Reshaping a nanobody against an archaeal DUF371 protein

The surface to be covered, on a DUF371 domain-containing protein from Archaea, was a patch of strands and loops with a mixture of charged, polar and nonpolar side chains. The binder was a nanobody of 116 residues, with three variable loops (CDR1, CDR2 and CDR3) set in a framework.

Target sequence: MEITIVGTGHKNINATHKTTLEITKEPYLTPTGDCIVGINIDKSMVDFSEEIREKIRSSDKIIVEIIVGDLKETIVGKGHKDLILNHPTDIVIRKSNFICPRTLIINADKSANDLNREIVERLKKGENLIFKIIIL

Starting nanobody: QVQLVESGGGLVQPGGRLRLSCAASGFTSPIEGTQWYRQSPGTERELVAAIENAKGYTDYGDSVKGRFTISRDNAKTTVYLEMNSLKPEDTATYYCSAFEGDKEYWGRGTQVTVSS

Residues are numbered sequentially along each chain, not by an antibody scheme. Every structure and every effect on binding described here was computed, and none was measured. A script chose the substitutions and applied them to the running best. At first that was the starting nanobody, which could not be placed reliably on the target.

1. The first design combined E52F in CDR2 with E104T in CDR3, removing two negative charges. Neither glutamate had a known partner on the target. With these substitutions, the binder was predicted to bind less tightly. Its position remained uncertain, so no contact could explain the decline, and the start remained the running best.

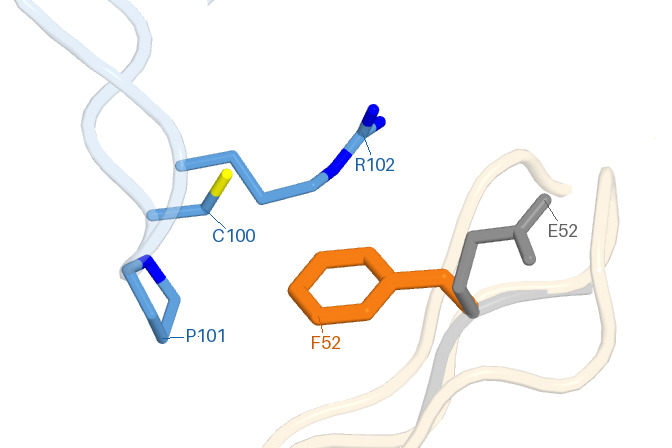
E52F near target C100, P101 and R102, with the old binder laid onto the new pose; in close-ups the old side chain is gray, the new one orange and target residues blue. Here and below, any dashes link polar atoms that lie close in one sampled model; some don't hold up in repeat predictions, and the text doesn't count them.

2. F99Y added a hydroxyl to an aromatic ring in CDR3 whose contacts were likewise unknown. The modelled complex seemed about as tightly bound as before. The binder still had no dependable placement, and the substitution was not kept.

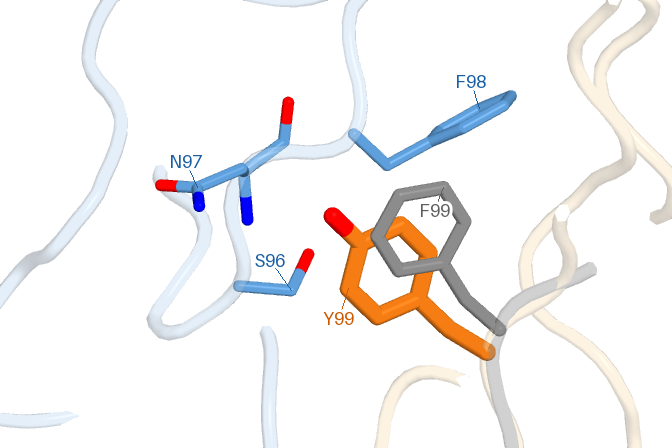
F99Y with target S96, N97 and F98.

3. Next came E32D in CDR1, with E52W and K55E in CDR2, which shortened one acid, swapped another for a large ring and reversed a positive charge. None of the old residues had established contacts. The predicted hold on the target was looser. With the pose still unresolved, the cause was unclear, and all three were dropped.

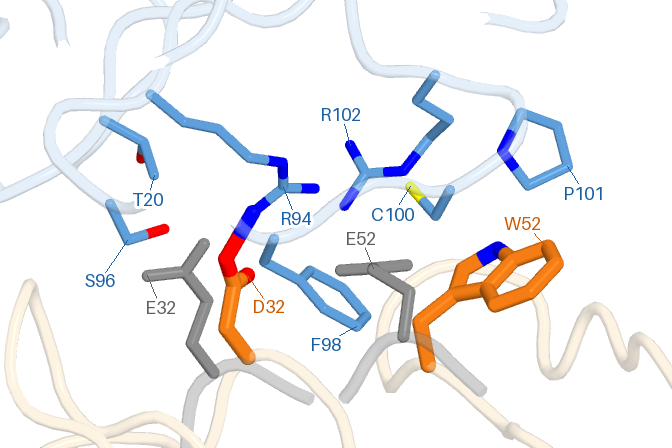
E52W and E32D with target residues including R94, S96, F98 and R102.

4. K55Y and F99H put polar rings into CDR2 and CDR3, replacing residues with no known target partners. With this pair, the binder was expected to bind less tightly. There was again no trustworthy interface to inspect, and the running best was unchanged.

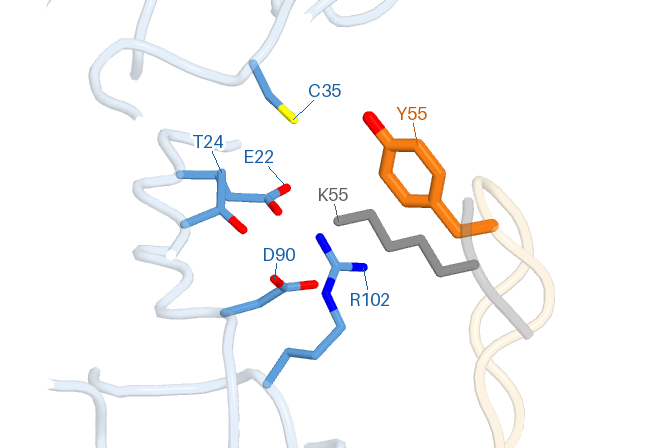
K55Y with target E22, T24, C35, D90 and R102.

5. A50R and Y57R brought two positive charges to CDR2, while F99L replaced the CDR3 ring with a branched aliphatic side chain. What the old residues touched was unknown. The complex seemed more loosely bound in the prediction. Its geometry stayed uncertain, no single substitution could be blamed, and the design was set aside.

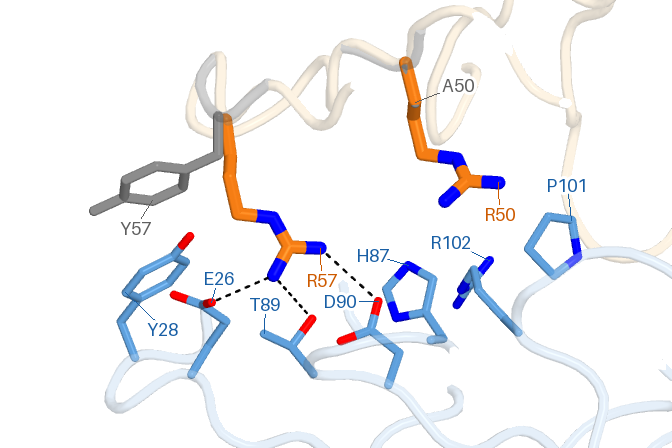
Y57R and A50R near target residues including H87, D90 and R102, with the old binder laid onto the new pose.

6. E32G in CDR1 and D102N in CDR3 each removed an acidic group that had no assigned contacts. The computed effect was a looser hold. The binder still lacked a settled position that might explain why, and the start stayed on as the running best.

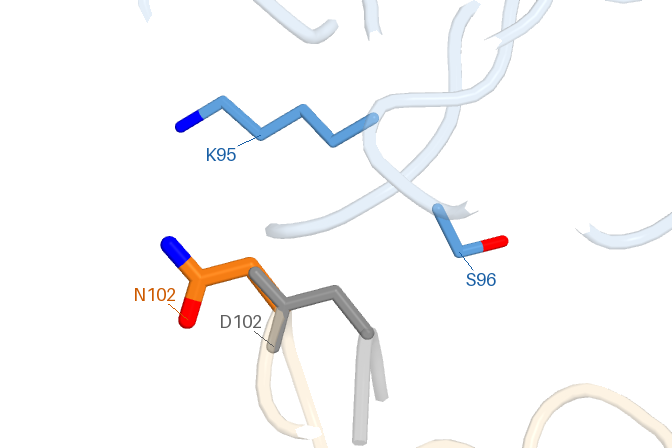
D102N with target K95 and S96.

7. This design joined Y57R in CDR2 to F99V and E104Q in CDR3, again at positions with no known contacts. With these three, the binder was predicted to bind far more tightly, and it took up a well-defined pose. Binder R57 formed salt bridges with target E22 and D90 and lay against target R102, despite their shared positive charge. V99 rested on target N97 and F98, while Q104 made no lasting contact. The two target acids plausibly offset the repulsion between the arginines. Still, Y57R had also been part of design 5, so its company evidently mattered, and the credit belonged to the set. This became the running best.

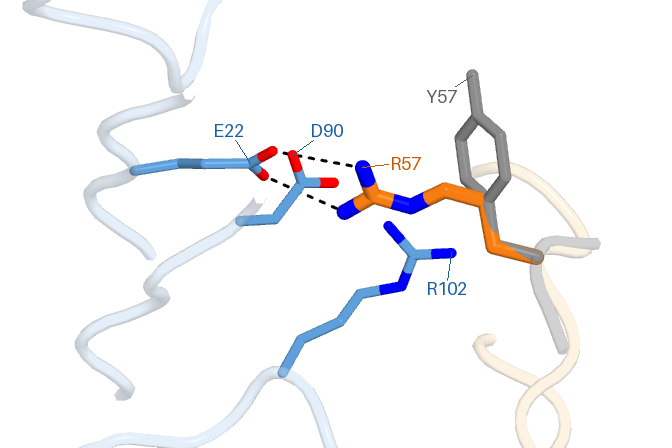
Y57R with target E22, D90 and R102, with the old binder laid onto the new pose.

8. E32L replaced a CDR1 glutamate that lay against target S96 and F98, and T58R replaced a CDR2 threonine that grazed target R102. The modelled complex seemed more loosely bound. L32 only brushed S96, R58 found no steady partner, and binder G101 lost its backbone hydrogen bond to target N97. New contacts from binder L47 to target I99 and from binder K55 to target D34 apparently did not compensate. Weaker contact along the target's S96 to F98 stretch was a possible cause. Neither substitution was kept.

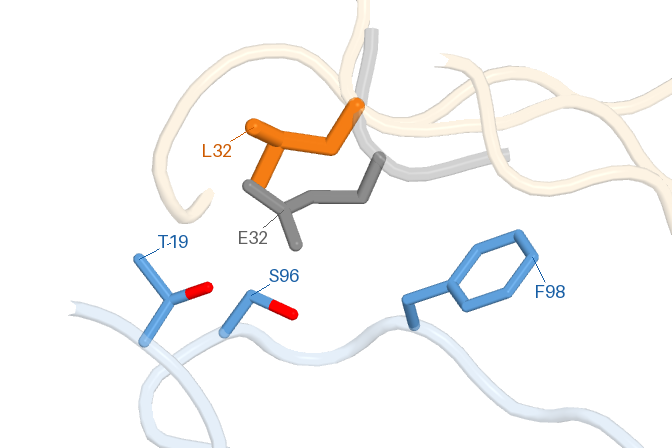
E32L with target T19, S96 and F98.

9. D59F exchanged a CDR2 aspartate for a phenyl ring. The aspartate had sat against target C100, P101 and R102, forming a salt bridge with the arginine. The predicted hold became far looser, and the binder no longer had a reliable pose. A bulky, uncharged ring could not replace that salt bridge, which may also have helped target R102 tolerate binder R57 beside it. D59 stayed.

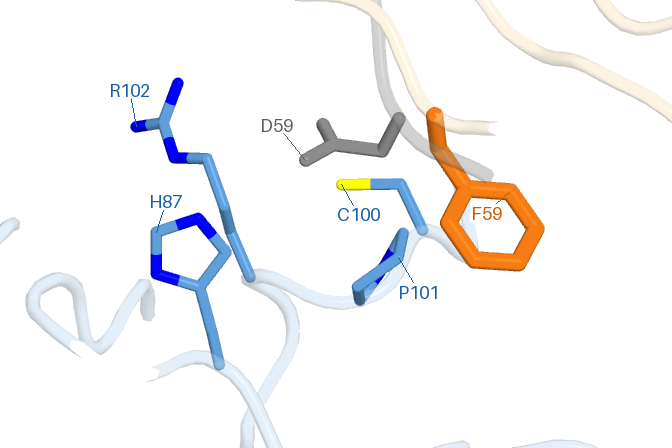
D59F with target H87, C100, P101 and R102.

10. D102T altered a binder CDR3 residue that made a hydrogen bond to target N97 through its backbone. With the threonine, the binder was predicted to bind more tightly. The same backbone bond persisted, so the contacts did not explain the gain. Removing the charge or changing the loop's preferred shape might have helped, although neutral asparagine had brought no improvement alongside E32G in design 6. D102T joined the running best.

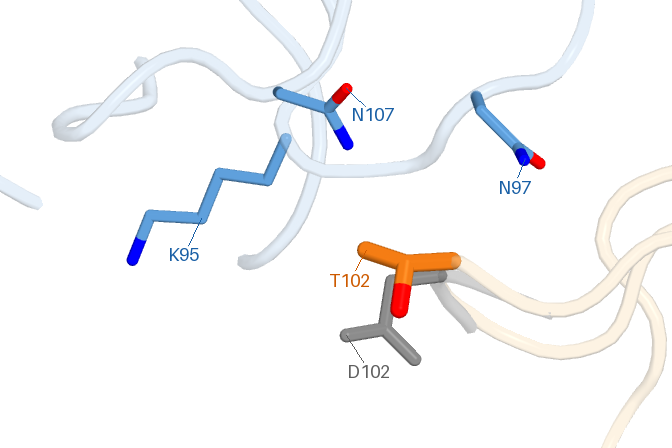
Binder D102T with target K95, N97 and N107.

11. A50W and V99I enlarged two nonpolar side chains. In CDR2, A50 had touched target C100, and in CDR3, V99 had touched target N97 and F98. The complex seemed far more loosely bound in the model. W50 reached target I84, C100 and P101 and hydrogen-bonded to the backbone of target I99. However, the new isoleucine kept only F98, binder L47 lost target I84, and binder D59 no longer nestled against target R102. The added bulk probably displaced its neighbours, though the two substitutions could not be judged separately. Both were discarded.

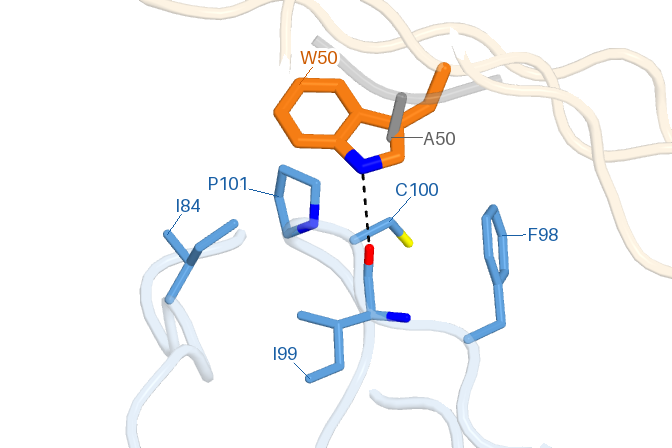
A50W with target I84, F98, I99, C100 and P101.

12. R57K kept the positive charge of the CDR2 arginine that bridged target E22 and D90 and leaned on target R102. The computed hold on the target loosened. Lysine stayed beside R102 and paired with D90, but lost E22. Elsewhere, binder L47 met target C100, binder E52 paired with target R102, and binder K55 hydrogen-bonded to the backbone of target T32. Arginine's broad guanidinium group likely spanned the two acids better than lysine's compact amine, and R57 was retained.

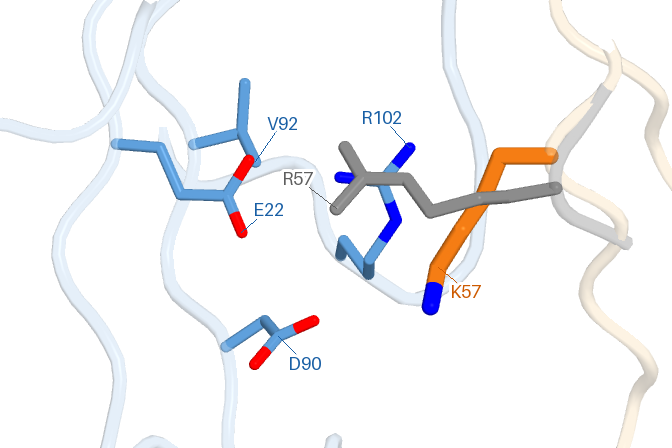
R57K with target E22, D90, V92 and R102.

13. G33L added a side chain in CDR1 where glycine had just reached target F98. It came with K55R in CDR2, where lysine had skimmed target D34 and C35. With both, the binder was predicted to bind far less tightly, and its placement became uncertain. Leucine may have been too large for the glycine's space, but an effect of K55R could not be excluded. The running best stood.

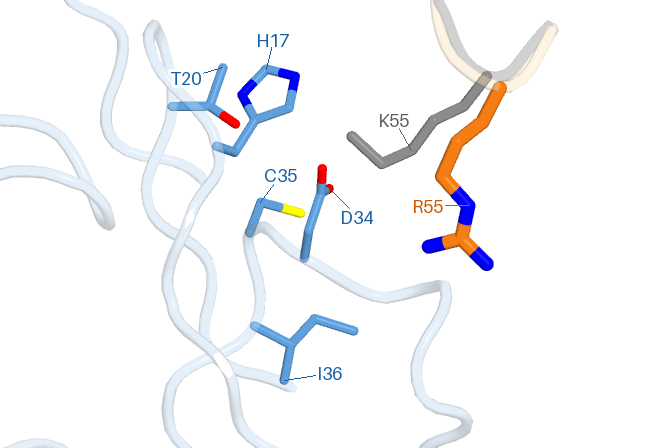
K55R near target H17, T20, D34, C35 and I36, with the variant laid onto the earlier design's pose.

14. E52L made a CDR2 position nonpolar. The glutamate had formed a salt bridge with target R94 and rested on target F98. The predicted complex was more loosely bound. Leucine kept the F98 contact but could not pair with R94. Binder E32 traded close packing on target S96 for a hydrogen bond to it, while binder Y37 and L47 gained contacts with target D82 and I99, respectively. The missing charge pair was the likeliest cause, consistent with the uncharged replacements in designs 1 and 3. E52 was kept.

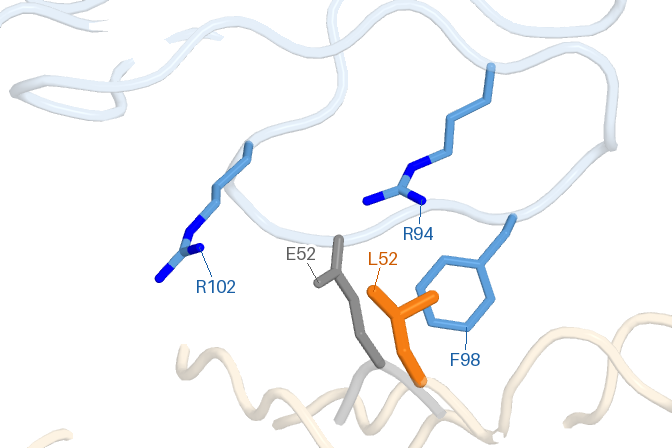
E52L with target R94, F98 and R102.

15. K55G removed the CDR2 side chain that lightly touched target D34 and C35, and R57Y restored the original tyrosine in place of the arginine paired with target E22 and D90. The modelled hold was far looser. G55 had no steady contact, Y57 only grazed target R102, and binder D59 lost its snug fit against that residue. Binder L47, E52 and D62 picked up contacts with target C100, R102 and N86, respectively. Losing the salt bridges at position 57 probably mattered, given design 12, though K55G may have contributed. The pair was dropped.

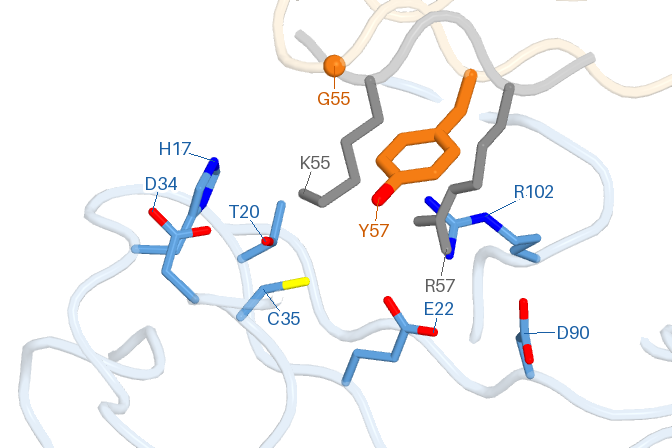
R57Y and K55G with target residues including E22, D34, C35, D90 and R102.

16. D59N neutralized the CDR2 aspartate that touched target P101 and formed a salt bridge with target R102. Q104R added a positive charge at a CDR3 position with no steady contact. With these, the binder was expected to bind far less tightly, and no dependable pose remained. Asparagine is close to aspartate in size, so this result and design 9 together suggested a need for the negative charge, although Q104R clouded the comparison. Neither was carried forward.

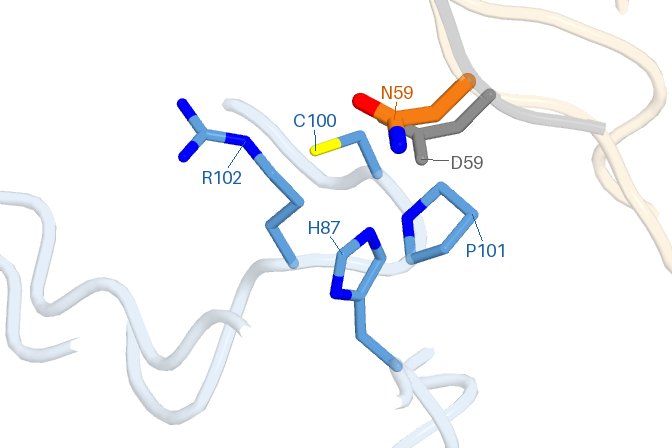
D59N with target H87, C100, P101 and R102.

17. I51M and N53G changed two CDR2 residues with little direct part in the interface: I51 brushed target F98, and N53 had no consistent partner. The complex seemed more tightly bound in the prediction. M51 and G53 made no more contact than their predecessors, but binder D59 gained a hydrogen bond to target H87, while binder E52 came away from target F98. A more flexible loop may have let the contacting residues settle differently. The pair entered the running best together.

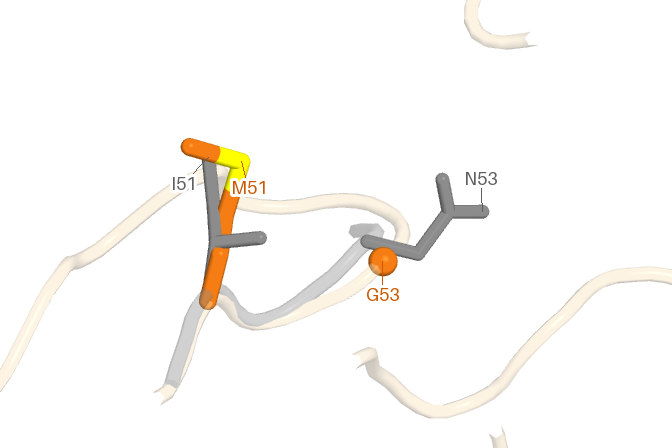
I51M and N53G, with no target residue close enough to be drawn.

Design 17 was the best overall, carrying I51M, N53G, Y57R, F99V, D102T and E104Q. It had a confidently modelled interface and was predicted to bind far more tightly than the start.

Final nanobody: QVQLVESGGGLVQPGGRLRLSCAASGFTSPIEGTQWYRQSPGTERELVAAMEGAKGRTDYGDSVKGRFTISRDNAKTTVYLEMNSLKPEDTATYYCSAVEGTKQYWGRGTQVTVSS

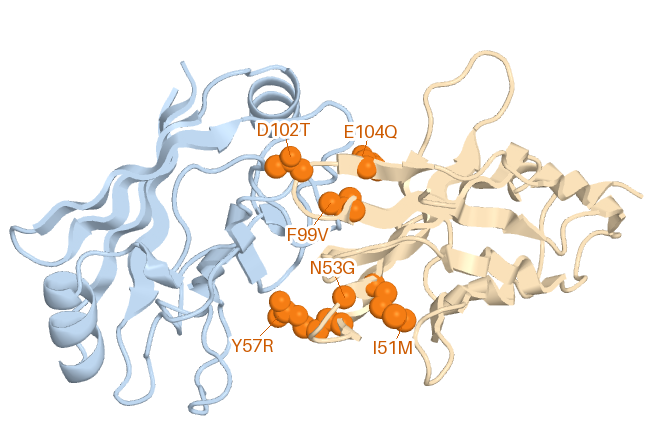
The whole final complex, with the target pale blue, the binder pale orange and side chains that differ from the start as orange spheres.

For this target, the predictions favored a precise arrangement of charges in the binder's CDR2: arginine at 57 to span target E22 and D90, aspartate at 59 for target R102 and H87, and glutamate at 52 for target R94. These had the most direct support, since a lone substitution at each weakened predicted binding.

Along the target's S96 to C100 stretch, the predictions favored small binder residues, with alanine at 50, valine at 99 and glycine at 33, though the evidence came mostly from combined substitutions. Binder G101 and T102 held target N97 through their backbones, and threonine was preferred to aspartate at 102. Binder E32 hydrogen-bonded to target T19 and lay on S96 and F98. The remaining contacts were never varied: binder Q35 with target F98 and I99, and, from the framework, Y37 and R45 with target D82, L47 with target I84 and C100, and D62 with target N86.

The changes to avoid, going by these predictions, were removing the CDR2 charges at 52, 57 and 59, treating lysine as equivalent to arginine at 57, and adding bulk near target F98 and C100. New contacts often appeared in designs predicted to bind more weakly, so the models favored preserving the existing salt bridges and close fit over simply touching more of the target.